# Fitting an antibody to a polar face of molybdopterin converting factor subunit 1

A polar protein surface poses a problem of exchange: every group that a binder buries gives up its hydrogen bonds to water and needs a well-placed partner in return. The site on molybdopterin converting factor subunit 1 from Oceanospirillales was such a surface, with helices and loops presenting hydroxyls, amides and charges among a few aromatic rings.

Target sequence: MKVIFFAALKEQLATAELELTTEQASSIDSVAQLKHYLIGQNPAWQPHLDKPNILCAVNQTIVNNPEHSLKYGDEVAFFPPVTGG

Starting antibody Fv: VH: DVQLQESGPSLVKPSQTLSLTCSVTGDSLSGGTNSWIRKFPGNRLEYMGFVKDEELENYNPSLKSRISITRDTSKNQYYLDLNSVTTEDTATYYCANGAERYWGQGTLVTVSA VL: DIVLTQSPATLSVTPGNSVSLSCRASQSVGANLHWYQQKSHESPRLLIKYNGFRDSGIPSRFSGSGSGTDFTLSINSVETEDFGMYFCQQDNKLPFTFGGGTKLEIK

In silico complex, binder last:
């Protein structure tokens, strides 16, 4: 499972991407569980990643449901909302 | 709501194969992690193994030569096969899904001659 | 194998009081430590995943803390429905393992 961070979130986490092993992914069946895993591994990420306005895309499709199912081979992206003018 | 139900024999003879089915109903969360856990007499829990998607399977090394977990997504079911059972395999068997977020009610399997 | 040692084995409490249940790992599991409740004649129920995240529908009186090798499940103001067995589980390294459990019973 590949996880990607974009824009300000990438800078806030000092991380552009992660590749999860099979063992790490075994407990991750939803977007919510992935977010909890990530924050569990690095608690300093919580104020940046656990905001209600952080967007999530699974395989380049934006998802709104935190219970959206995840497969091991999925590519999951997190990013802040686009600000309009 | 997701519901899981174990089915299969409650009594198996030593040296036989224990075969159990987990039937999943409700939301389509059945595409996630599908696992089997057993509870021995005396309240000891053992994680037996899991399958996830079409790509991942992993088994407790103590069971690796005897265990197989498979699934049939068209029936929304997954299966446990445990070969060459002994009386030490007597336990309550649970199926679990969603990275152990959802559990079946458990089925007691007794291995006895 | 990573051994998870839960203590105490049995904890007696009067409803309304608060308790802490301990889980100690033989080696670091990072935050890959989860808590389950199992009442008599019921299946295990996920309480907390990744040490600190309550599953959906779990009352806020349950909380997890700790890291690495030492973890605590706290129950503030125990209610009568909370009595039963509590198990910790790690999935940091194969084989995935459970603790031996703590029985929470009425005093």
């Amino acid at each position: 499972m590949k996880v990607i961070f974009f824009a300000a979130l990438k800078e806030q986490l000092a991380t552009a991407e992660l590749e999860l092993t099979t063992e790490q992914a075994s407990s991750i069946d939803s977007v919510a569980q992935l977010k909890h895993y990530l924050i569990g591994q690095n608690p300093a990420w919580q104020p940046h990643l656990d905001k209600p306005n952080i967007l999530c895309a699974v395989n380049q499709t934006i998802v709104n449901n935190p219970e959206h199912s995840l497969k091991y081979g999925d590519e999951v992206a997190f990013f802040p909302p686009v600000t309009g003018g | 709501d997701v519901q899981l139900q174990e089915s299969g024999p409650s009594l198996v003879k030593p040296s036989q194969t224990l075969s159990l089915t987990c039937s999943v109903t409700g939301d389509s969360l059945s595409g996630g992690t599908n696992s089997w856990i057993r509870k021995f007499p005396g309240n000891r829990l053992e994680y037996m193994g899991f399958v996830k998607d079409e790509e991942l399977e992993n088994y407790n090394p103590s069971l690796k030569s005897r265990i197989s977990i498979t699934r049939d997504t068209s029936k929304n079911q997954y299966y446990l096969d445990l070969n060459s059972v002994t009386t030490e395999d007597t336990a309550t068997y649970y199926c679990a899904n969603g990275a152990e977020r959802y559990w079946g009610q458990g089925t007691l399997v007794t291995v006895s001659a | 194998d990573i051994v998870l040692t839960q203590s105490p084995a049995t904890l007696s409490v009067t409803p309304g009081n608060s308790v802490s249940l301990s889980c100690r790992a033989s080696q670091s599991v990072g935050a890959n430590l989860h808590w389950y409740q199992q009442k008599s004649h019921e299946s295990p129920r996920l309480l907390i995943k990744y040490n600190g995240f309550r599953d959906s529908g779990i009352p806020s009186r349950f909380s997890g803390s700790g890291s690495g090798t030492d973890f605590t499940l706290s129950i503030n103001s125990v209610e009568t429905e909370d009595f039963g067995m509590y198990f910790c589980q790690q999935d940091n390294k194969l084989p995935f393992t459970f603790g031996g459990g703590t029985k929470l019973e009425i005093k």

All structures and outcomes were computed by prediction, and none was measured in an assay. Binder residues are marked HC (heavy chain) or LC (light chain), and unmarked residues belong to the target. Numbering is sequential along each chain rather than by an antibody scheme. Each mutant was made from, and compared with, the best design so far, called the working design.

## LC A31M and LC F53Y

LC Ala31 in CDR-L1 rested on Gly40, and LC Phe53 in CDR-L2 lay against His36 and Ile39. With these replacements, predicted binding went down. The methionine still met Gly40, but the tyrosine kept only His36. Its hydroxyl may have suited the nonpolar Ile39 poorly.

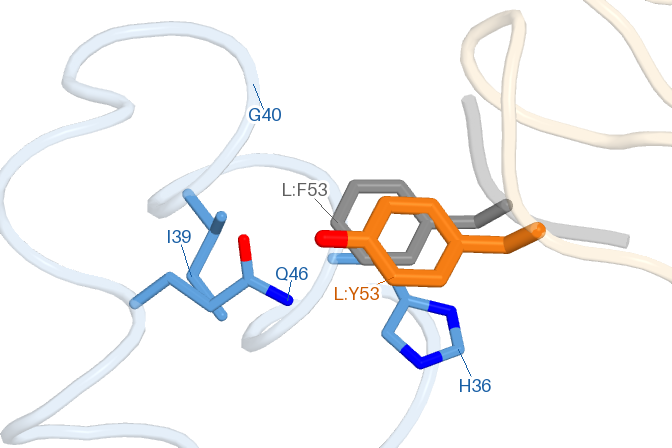
LC F53Y is shown near His36 and Ile39, with the old side chain gray, the new one orange and target residues blue. Each close-up shows one of several predicted models, with close polar atoms joined by dashes; the text goes by what most predictions agree on, which may be fewer bonds.

## HC D53E and LC F53L

HC Asp53 in CDR-H2 touched Lys71 and hydrogen-bonded to the Tyr72 backbone, while LC Phe53 covered His36 and Ile39. Once the binder was modified, its predicted affinity fell sharply. No reliable pose emerged. A longer acid could have overshot its partner, and leucine lacked the ring's flat face, but neither effect was isolated.

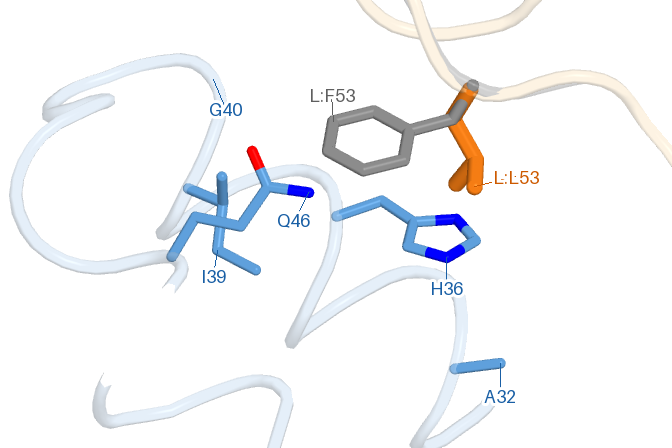
LC F53L is overlaid on the earlier pose beside His36 and Ile39.

## HC G32A and HC G98L

HC Gly32 in CDR-H1 grazed Asp29, and the backbone of HC Gly98 in CDR-H3 hydrogen-bonded to Asp29 and Gln33. This mutant was expected to bind far more weakly than the working design. It could not be placed with confidence. Glycine permits close approach and unusual backbone angles, and added side chains may have prevented either.

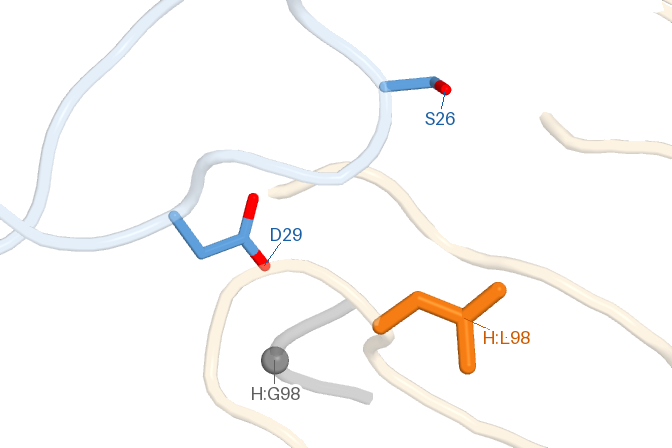
HC G98L is overlaid on the earlier pose near Ser26 and Asp29.

## HC K52H and LC L94F

HC Lys52 in CDR-H2 formed a salt bridge with Asp29, hydrogen-bonded to the backbones of Ile28 and Leu70, and lay against Lys71 and Tyr72. LC Leu94 in CDR-L3 touched Glu23. The computed affinity conferred by the replacements trailed far behind that of the working design, and the pose was uncertain. Histidine, shorter and mostly neutral, probably could not serve all of lysine's partners, although the phenylalanine may also have contributed.

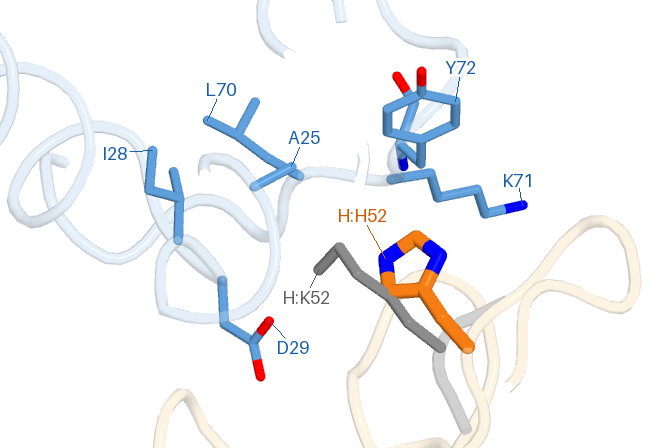
HC K52H is overlaid on the earlier pose among Ile28, Asp29, Leu70, Lys71 and Tyr72.

## HC T33L and HC A99Y

HC Thr33 in CDR-H1 hydrogen-bonded to the Ser26 backbone and, through both side chain and backbone, to Asp29. HC Ala99 in CDR-H3 touched Ser27 and made its own backbone bond to Asp29. The pair produced much weaker predicted binding, with no dependable pose. Removing a hydroxyl while adding bulk plausibly disrupted the network around Asp29.

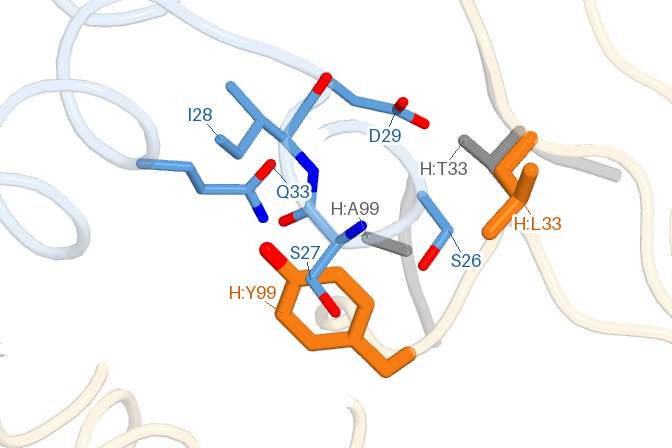
HC T33L and HC A99Y are overlaid on the earlier pose around Ser26, Ser27 and Asp29.

## LC N32Y and LC K49Y

LC Asn32 in CDR-L1 hydrogen-bonded to Gln41, and the framework residue LC Lys49 touched Ser27. The binder carrying both tyrosines greatly underperformed the working design in predicted binding. Its placement was unresolved, so crowding by the rings remained only a possible explanation.

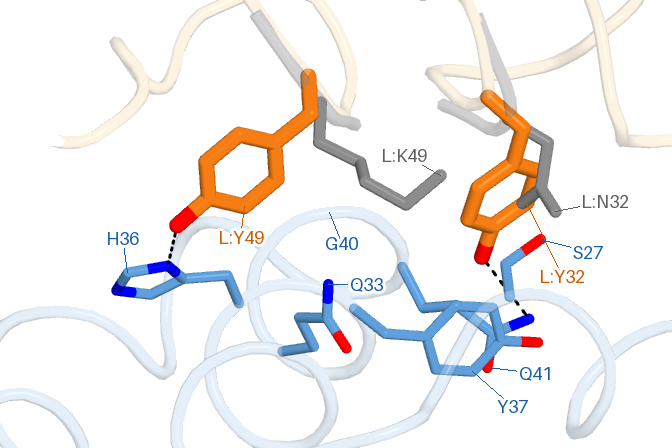
LC N32Y and LC K49Y are shown with Ser27, Gln33, Tyr37 and Gln41.

## LC D55E and LC D91S

LC Asp55 in CDR-L2 had no consistent target contact, whereas LC Asp91 in CDR-L3 hydrogen-bonded to Ser27. Predicted binding went up, and this mutant became the working design.

LC Glu55 likewise lacked steady contact, and LC Ser91 only brushed Glu23 and Ser27. However, LC Lys49 gained a hydrogen bond to the Ser27 backbone and contact with Gln33, while HC Ala99 settled against Asp29. Removing a charge that was costly to bury may have let the neighbors fit better, though an indirect contribution from LC Glu55 could not be excluded.

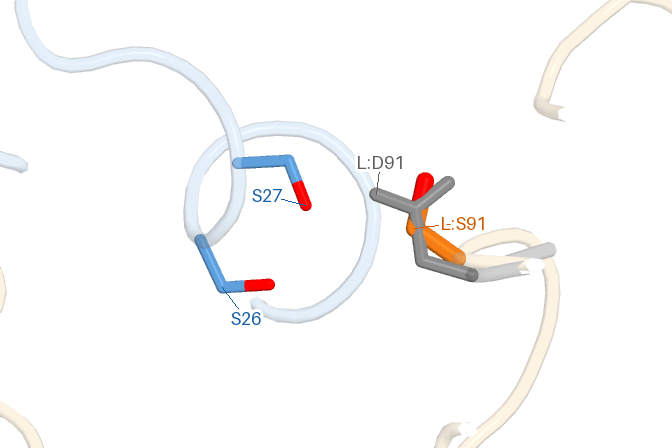
LC D91S is shown beside Ser26 and Ser27.

## LC G30E and LC F96L

LC Gly30 in CDR-L1 made no steady contact, and LC Phe96 in CDR-L3 pressed on Ser26. Through these replacements the modelled affinity rose, and both were carried forward into the working design. LC Glu30 lightly touched Gln41, and LC Leu96 skimmed Ser26 and Ser27. Such faint contacts did not explain the gain, although a smaller side chain might have eased the fit against the serines.

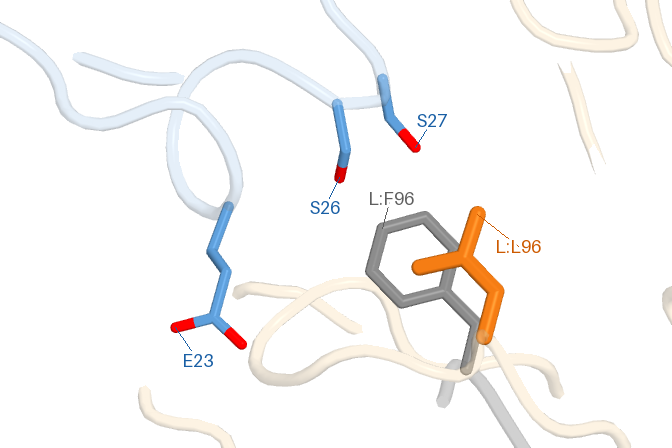
LC F96L is shown near Glu23, Ser26 and Ser27.

## HC T33P and LC K49A

HC Thr33 hydrogen-bonded to Asp29, while LC Lys49 engaged Ser27 and Gln33. This mutant was predicted to bind far more weakly than the working design. It adopted a different pose, with the proline on Pro81 and Thr83 and the alanine just reaching Ile62, Phe79 and Val82. Proline has neither a hydroxyl nor a backbone NH, so the original site had probably lost an anchor.

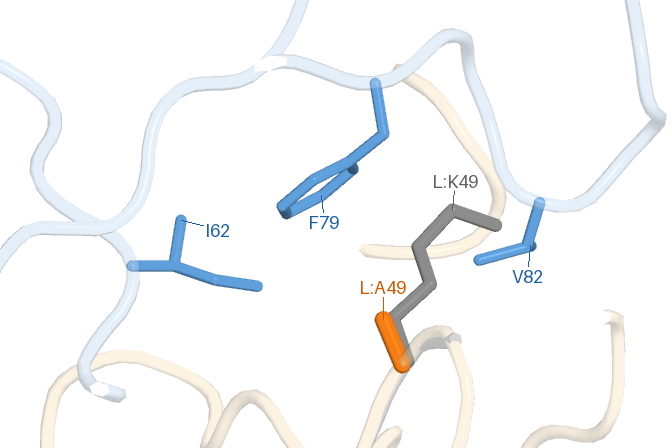
LC K49A is shown near Ile62, Phe79 and Val82, with the previous binder overlaid on the mutant's pose.

## HC G98T and LC A31I

HC Gly98 made backbone bonds to Asp29 and Gln33, and LC Ala31 sat on Gly40. The predicted affinity fell well short of the working design's. The threonine merely grazed its partners, while the isoleucine spread across Tyr37, Gly40 and Gln41. LC Glu30 and LC Ser91 gained hydrogen bonds, but LC Asn32 lost its bond to Gln41, and LC Leu94 lost a backbone bond to Glu23. The branched side chains apparently shifted a close fit.

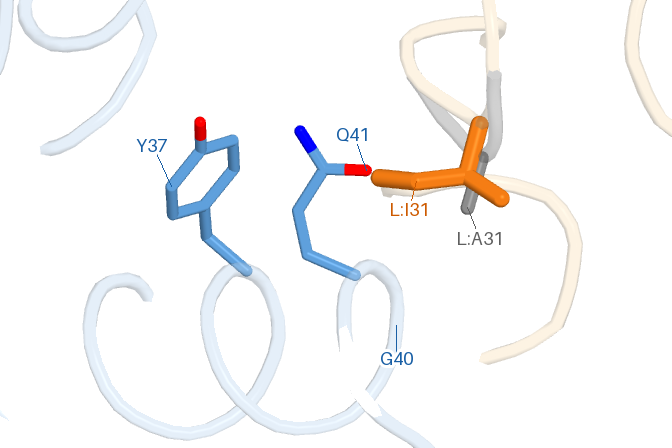
LC A31I is shown against Tyr37, Gly40 and Gln41.

## HC L56A and HC G98S

HC Leu56 in CDR-H2 lay on Thr22 and Tyr72, and HC Gly98 bridged Asp29 and Gln33. The result was weaker predicted binding. The alanine made no lasting contact, the serine kept only the Gln33 bond, and LC Lys49 lost its bond to Ser27. Both lost packing and a disturbed CDR-H3 backbone could have mattered.

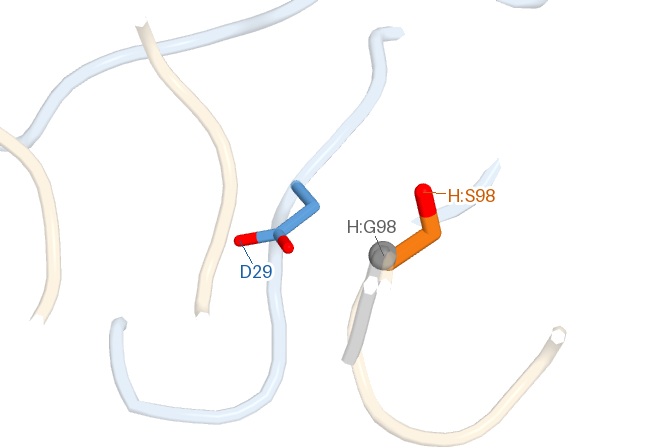
HC G98S is shown next to Asp29.

## LC H34T and LC F53Y

LC His34 in CDR-L1 brushed Ser27, and LC Phe53 lay on His36 and Ile39. The binder with these replacements underperformed the working design in modelled binding. The threonine had no steady contact, and the tyrosine again missed Ile39, strengthening the case for a nonpolar ring there. HC Lys52 picked up Ala25 and LC Tyr50 picked up Gln33, but LC Ala31 left Gly40, and LC Lys49 lost Gln33 and its Ser27 bond.

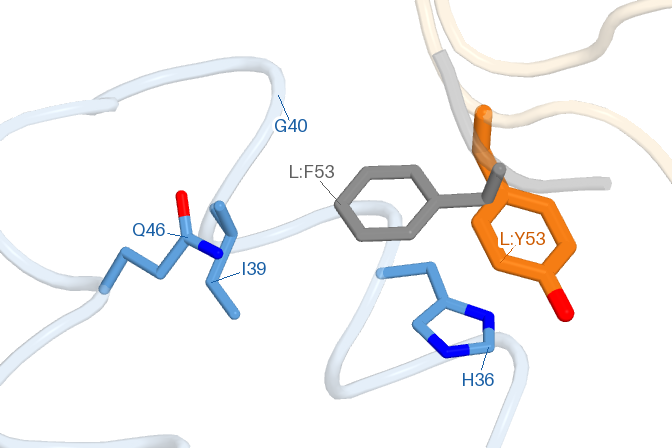
LC F53Y is shown with His36, Ile39 and Gly40.

## HC L56F and LC L94G

HC Leu56 touched Thr22 and Tyr72, while LC Leu94 lay on Glu23 and bonded to it through the backbone. Predicted binding went down steeply. The phenylalanine retained only Tyr72, and the glycine scarcely met Glu23. HC Phe50 and HC Asn58 gained contacts around Thr22 and Glu23, but the hydrogen bonds of HC Gly98 and LC Lys49 disappeared. The binder seemed to have tilted toward one edge at the expense of the center.

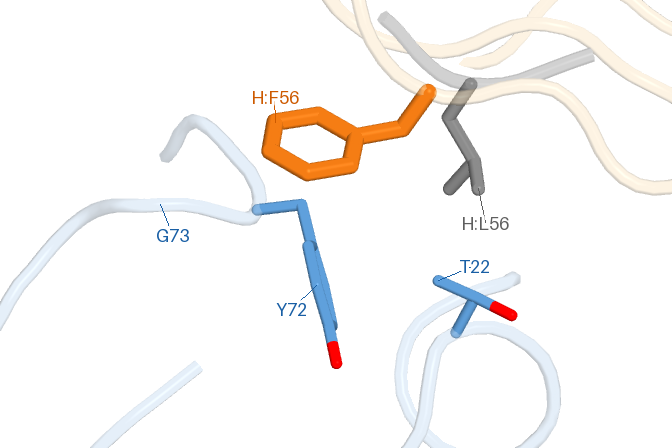
HC L56F is shown near Thr22, Tyr72 and Gly73.

## HC R101N and LC E30D

HC Arg101 in CDR-H3 formed a salt bridge with Glu67, and LC Glu30 grazed Gln41. On modification, computed affinity dropped markedly. The aspartate still grazed Gln41, but the asparagine only brushed Gln33. LC Lys49 lost Gln33, and LC Leu94 lost its Glu23 bond. The missing salt bridge was the likelier cause, since asparagine has neither arginine's reach nor its charge.

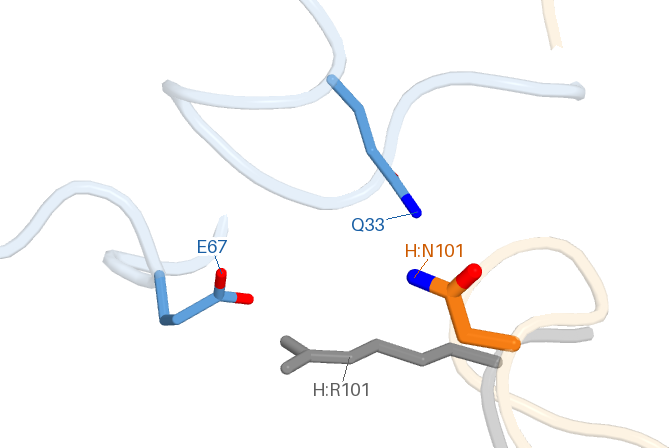
HC R101N is shown with Gln33 and Glu67.

## LC Y50T and LC L94N

LC Tyr50 in CDR-L2 hydrogen-bonded to the Ser27 backbone and covered His36 and Tyr37, while LC Leu94 held Glu23. Much weaker binding was predicted for this mutant. The threonine reached only Tyr37, and the asparagine touched Glu23 without the backbone bond. New hydrogen bonds formed to Glu23 and Gln41, but those from HC Gly98 to Gln33, LC Asn32 to Gln41 and LC Lys49 to Ser27 were lost. Threonine was probably too short to span helix and loop.

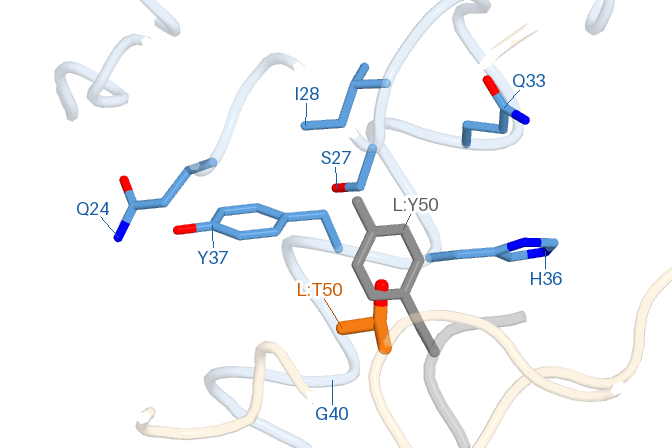
LC Y50T is shown among Ser27, His36 and Tyr37.

## LC K49N and LC N92Q

LC Lys49 engaged Ser27 and Gln33, and LC Asn92 in CDR-L3 lightly touched Glu23. The predicted affinity roughly equaled that of the working design, which was retained. The glutamine remained marginal, while LC Asn49 hydrogen-bonded to His36. One polar contact seemingly compensated for others, suggesting that position 49 did not require a positive charge.

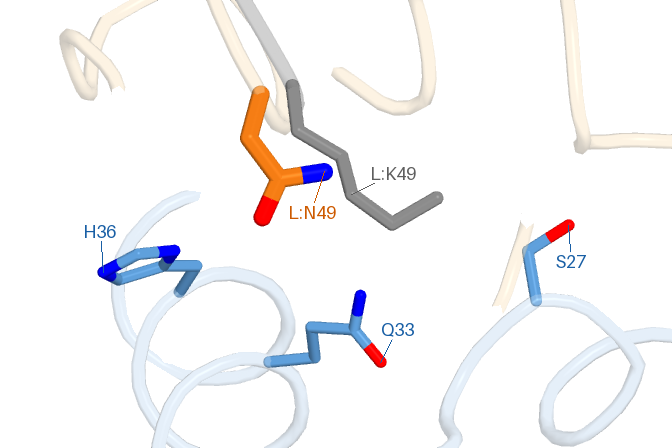
LC K49N is shown near Ser27, Gln33 and His36.

## LC E30P and LC Y50Q

LC Glu30 brushed Gln41, and LC Tyr50 linked the Ser27 backbone to His36 and Tyr37. These replacements produced far weaker predicted binding. The proline still brushed Gln41, and the glutamine kept both aromatic neighbors but lost the Ser27 bond, as threonine had. That shared loss suggested that tyrosine's hydroxyl mattered, although proline could also have distorted CDR-L1.

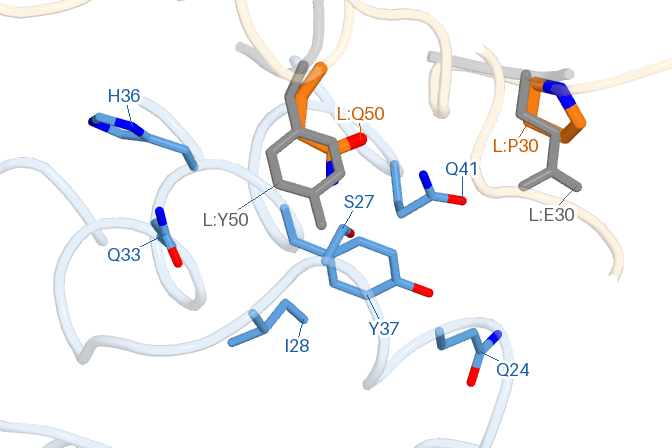
LC Y50Q and LC E30P are shown with Ser27, His36, Tyr37 and Gln41.

## The resulting design

The best design carried LC G30E, D55E, D91S and F96L with an unchanged heavy chain. It was predicted to bind far better than the starting antibody, with a confidently modelled interface.

Final sequence: VH: DVQLQESGPSLVKPSQTLSLTCSVTGDSLSGGTNSWIRKFPGNRLEYMGFVKDEELENYNPSLKSRISITRDTSKNQYYLDLNSVTTEDTATYYCANGAERYWGQGTLVTVSA VL: DIVLTQSPATLSVTPGNSVSLSCRASQSVEANLHWYQQKSHESPRLLIKYNGFRESGIPSRFSGSGSGTDFTLSINSVETEDFGMYFCQQSNKLPLTFGGGTKLEIK

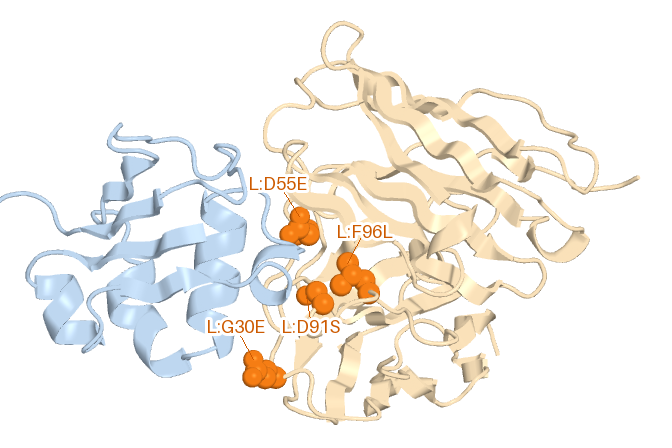
The final complex is shown with the target pale blue, the binder pale orange and side chains that differ from the start as orange spheres.

## What the target asked of a binder

Because replacements came in pairs, preferences at single positions remained inferences. The predictions favored a polar network around Asp29, built from the hydroxyl and backbone of HC Thr33, the long cation of HC Lys52, and the backbones of tiny HC Gly98 and HC Ala99. Around it, they favored retaining HC Arg101 opposite Glu67, the short acid HC Asp53 by the Tyr72 backbone, and leucines at HC 56 and LC 94.

Along the helix, they favored LC Tyr50 reaching to Ser27, nonpolar LC Phe53 on His36 and Ile39, small LC Ala31 on Gly40, and the amide of LC Asn32 at Gln41. LC 49 accepted lysine or asparagine. The gains came with smaller, uncharged residues at LC 91 and 96, beside Ser26 and Ser27, together with glutamates at LC 30 and 55.

The predictions disfavored any tested side chain at HC 98, added bulk near Asp29, and trading central hydrogen bonds for extra contacts at the rim.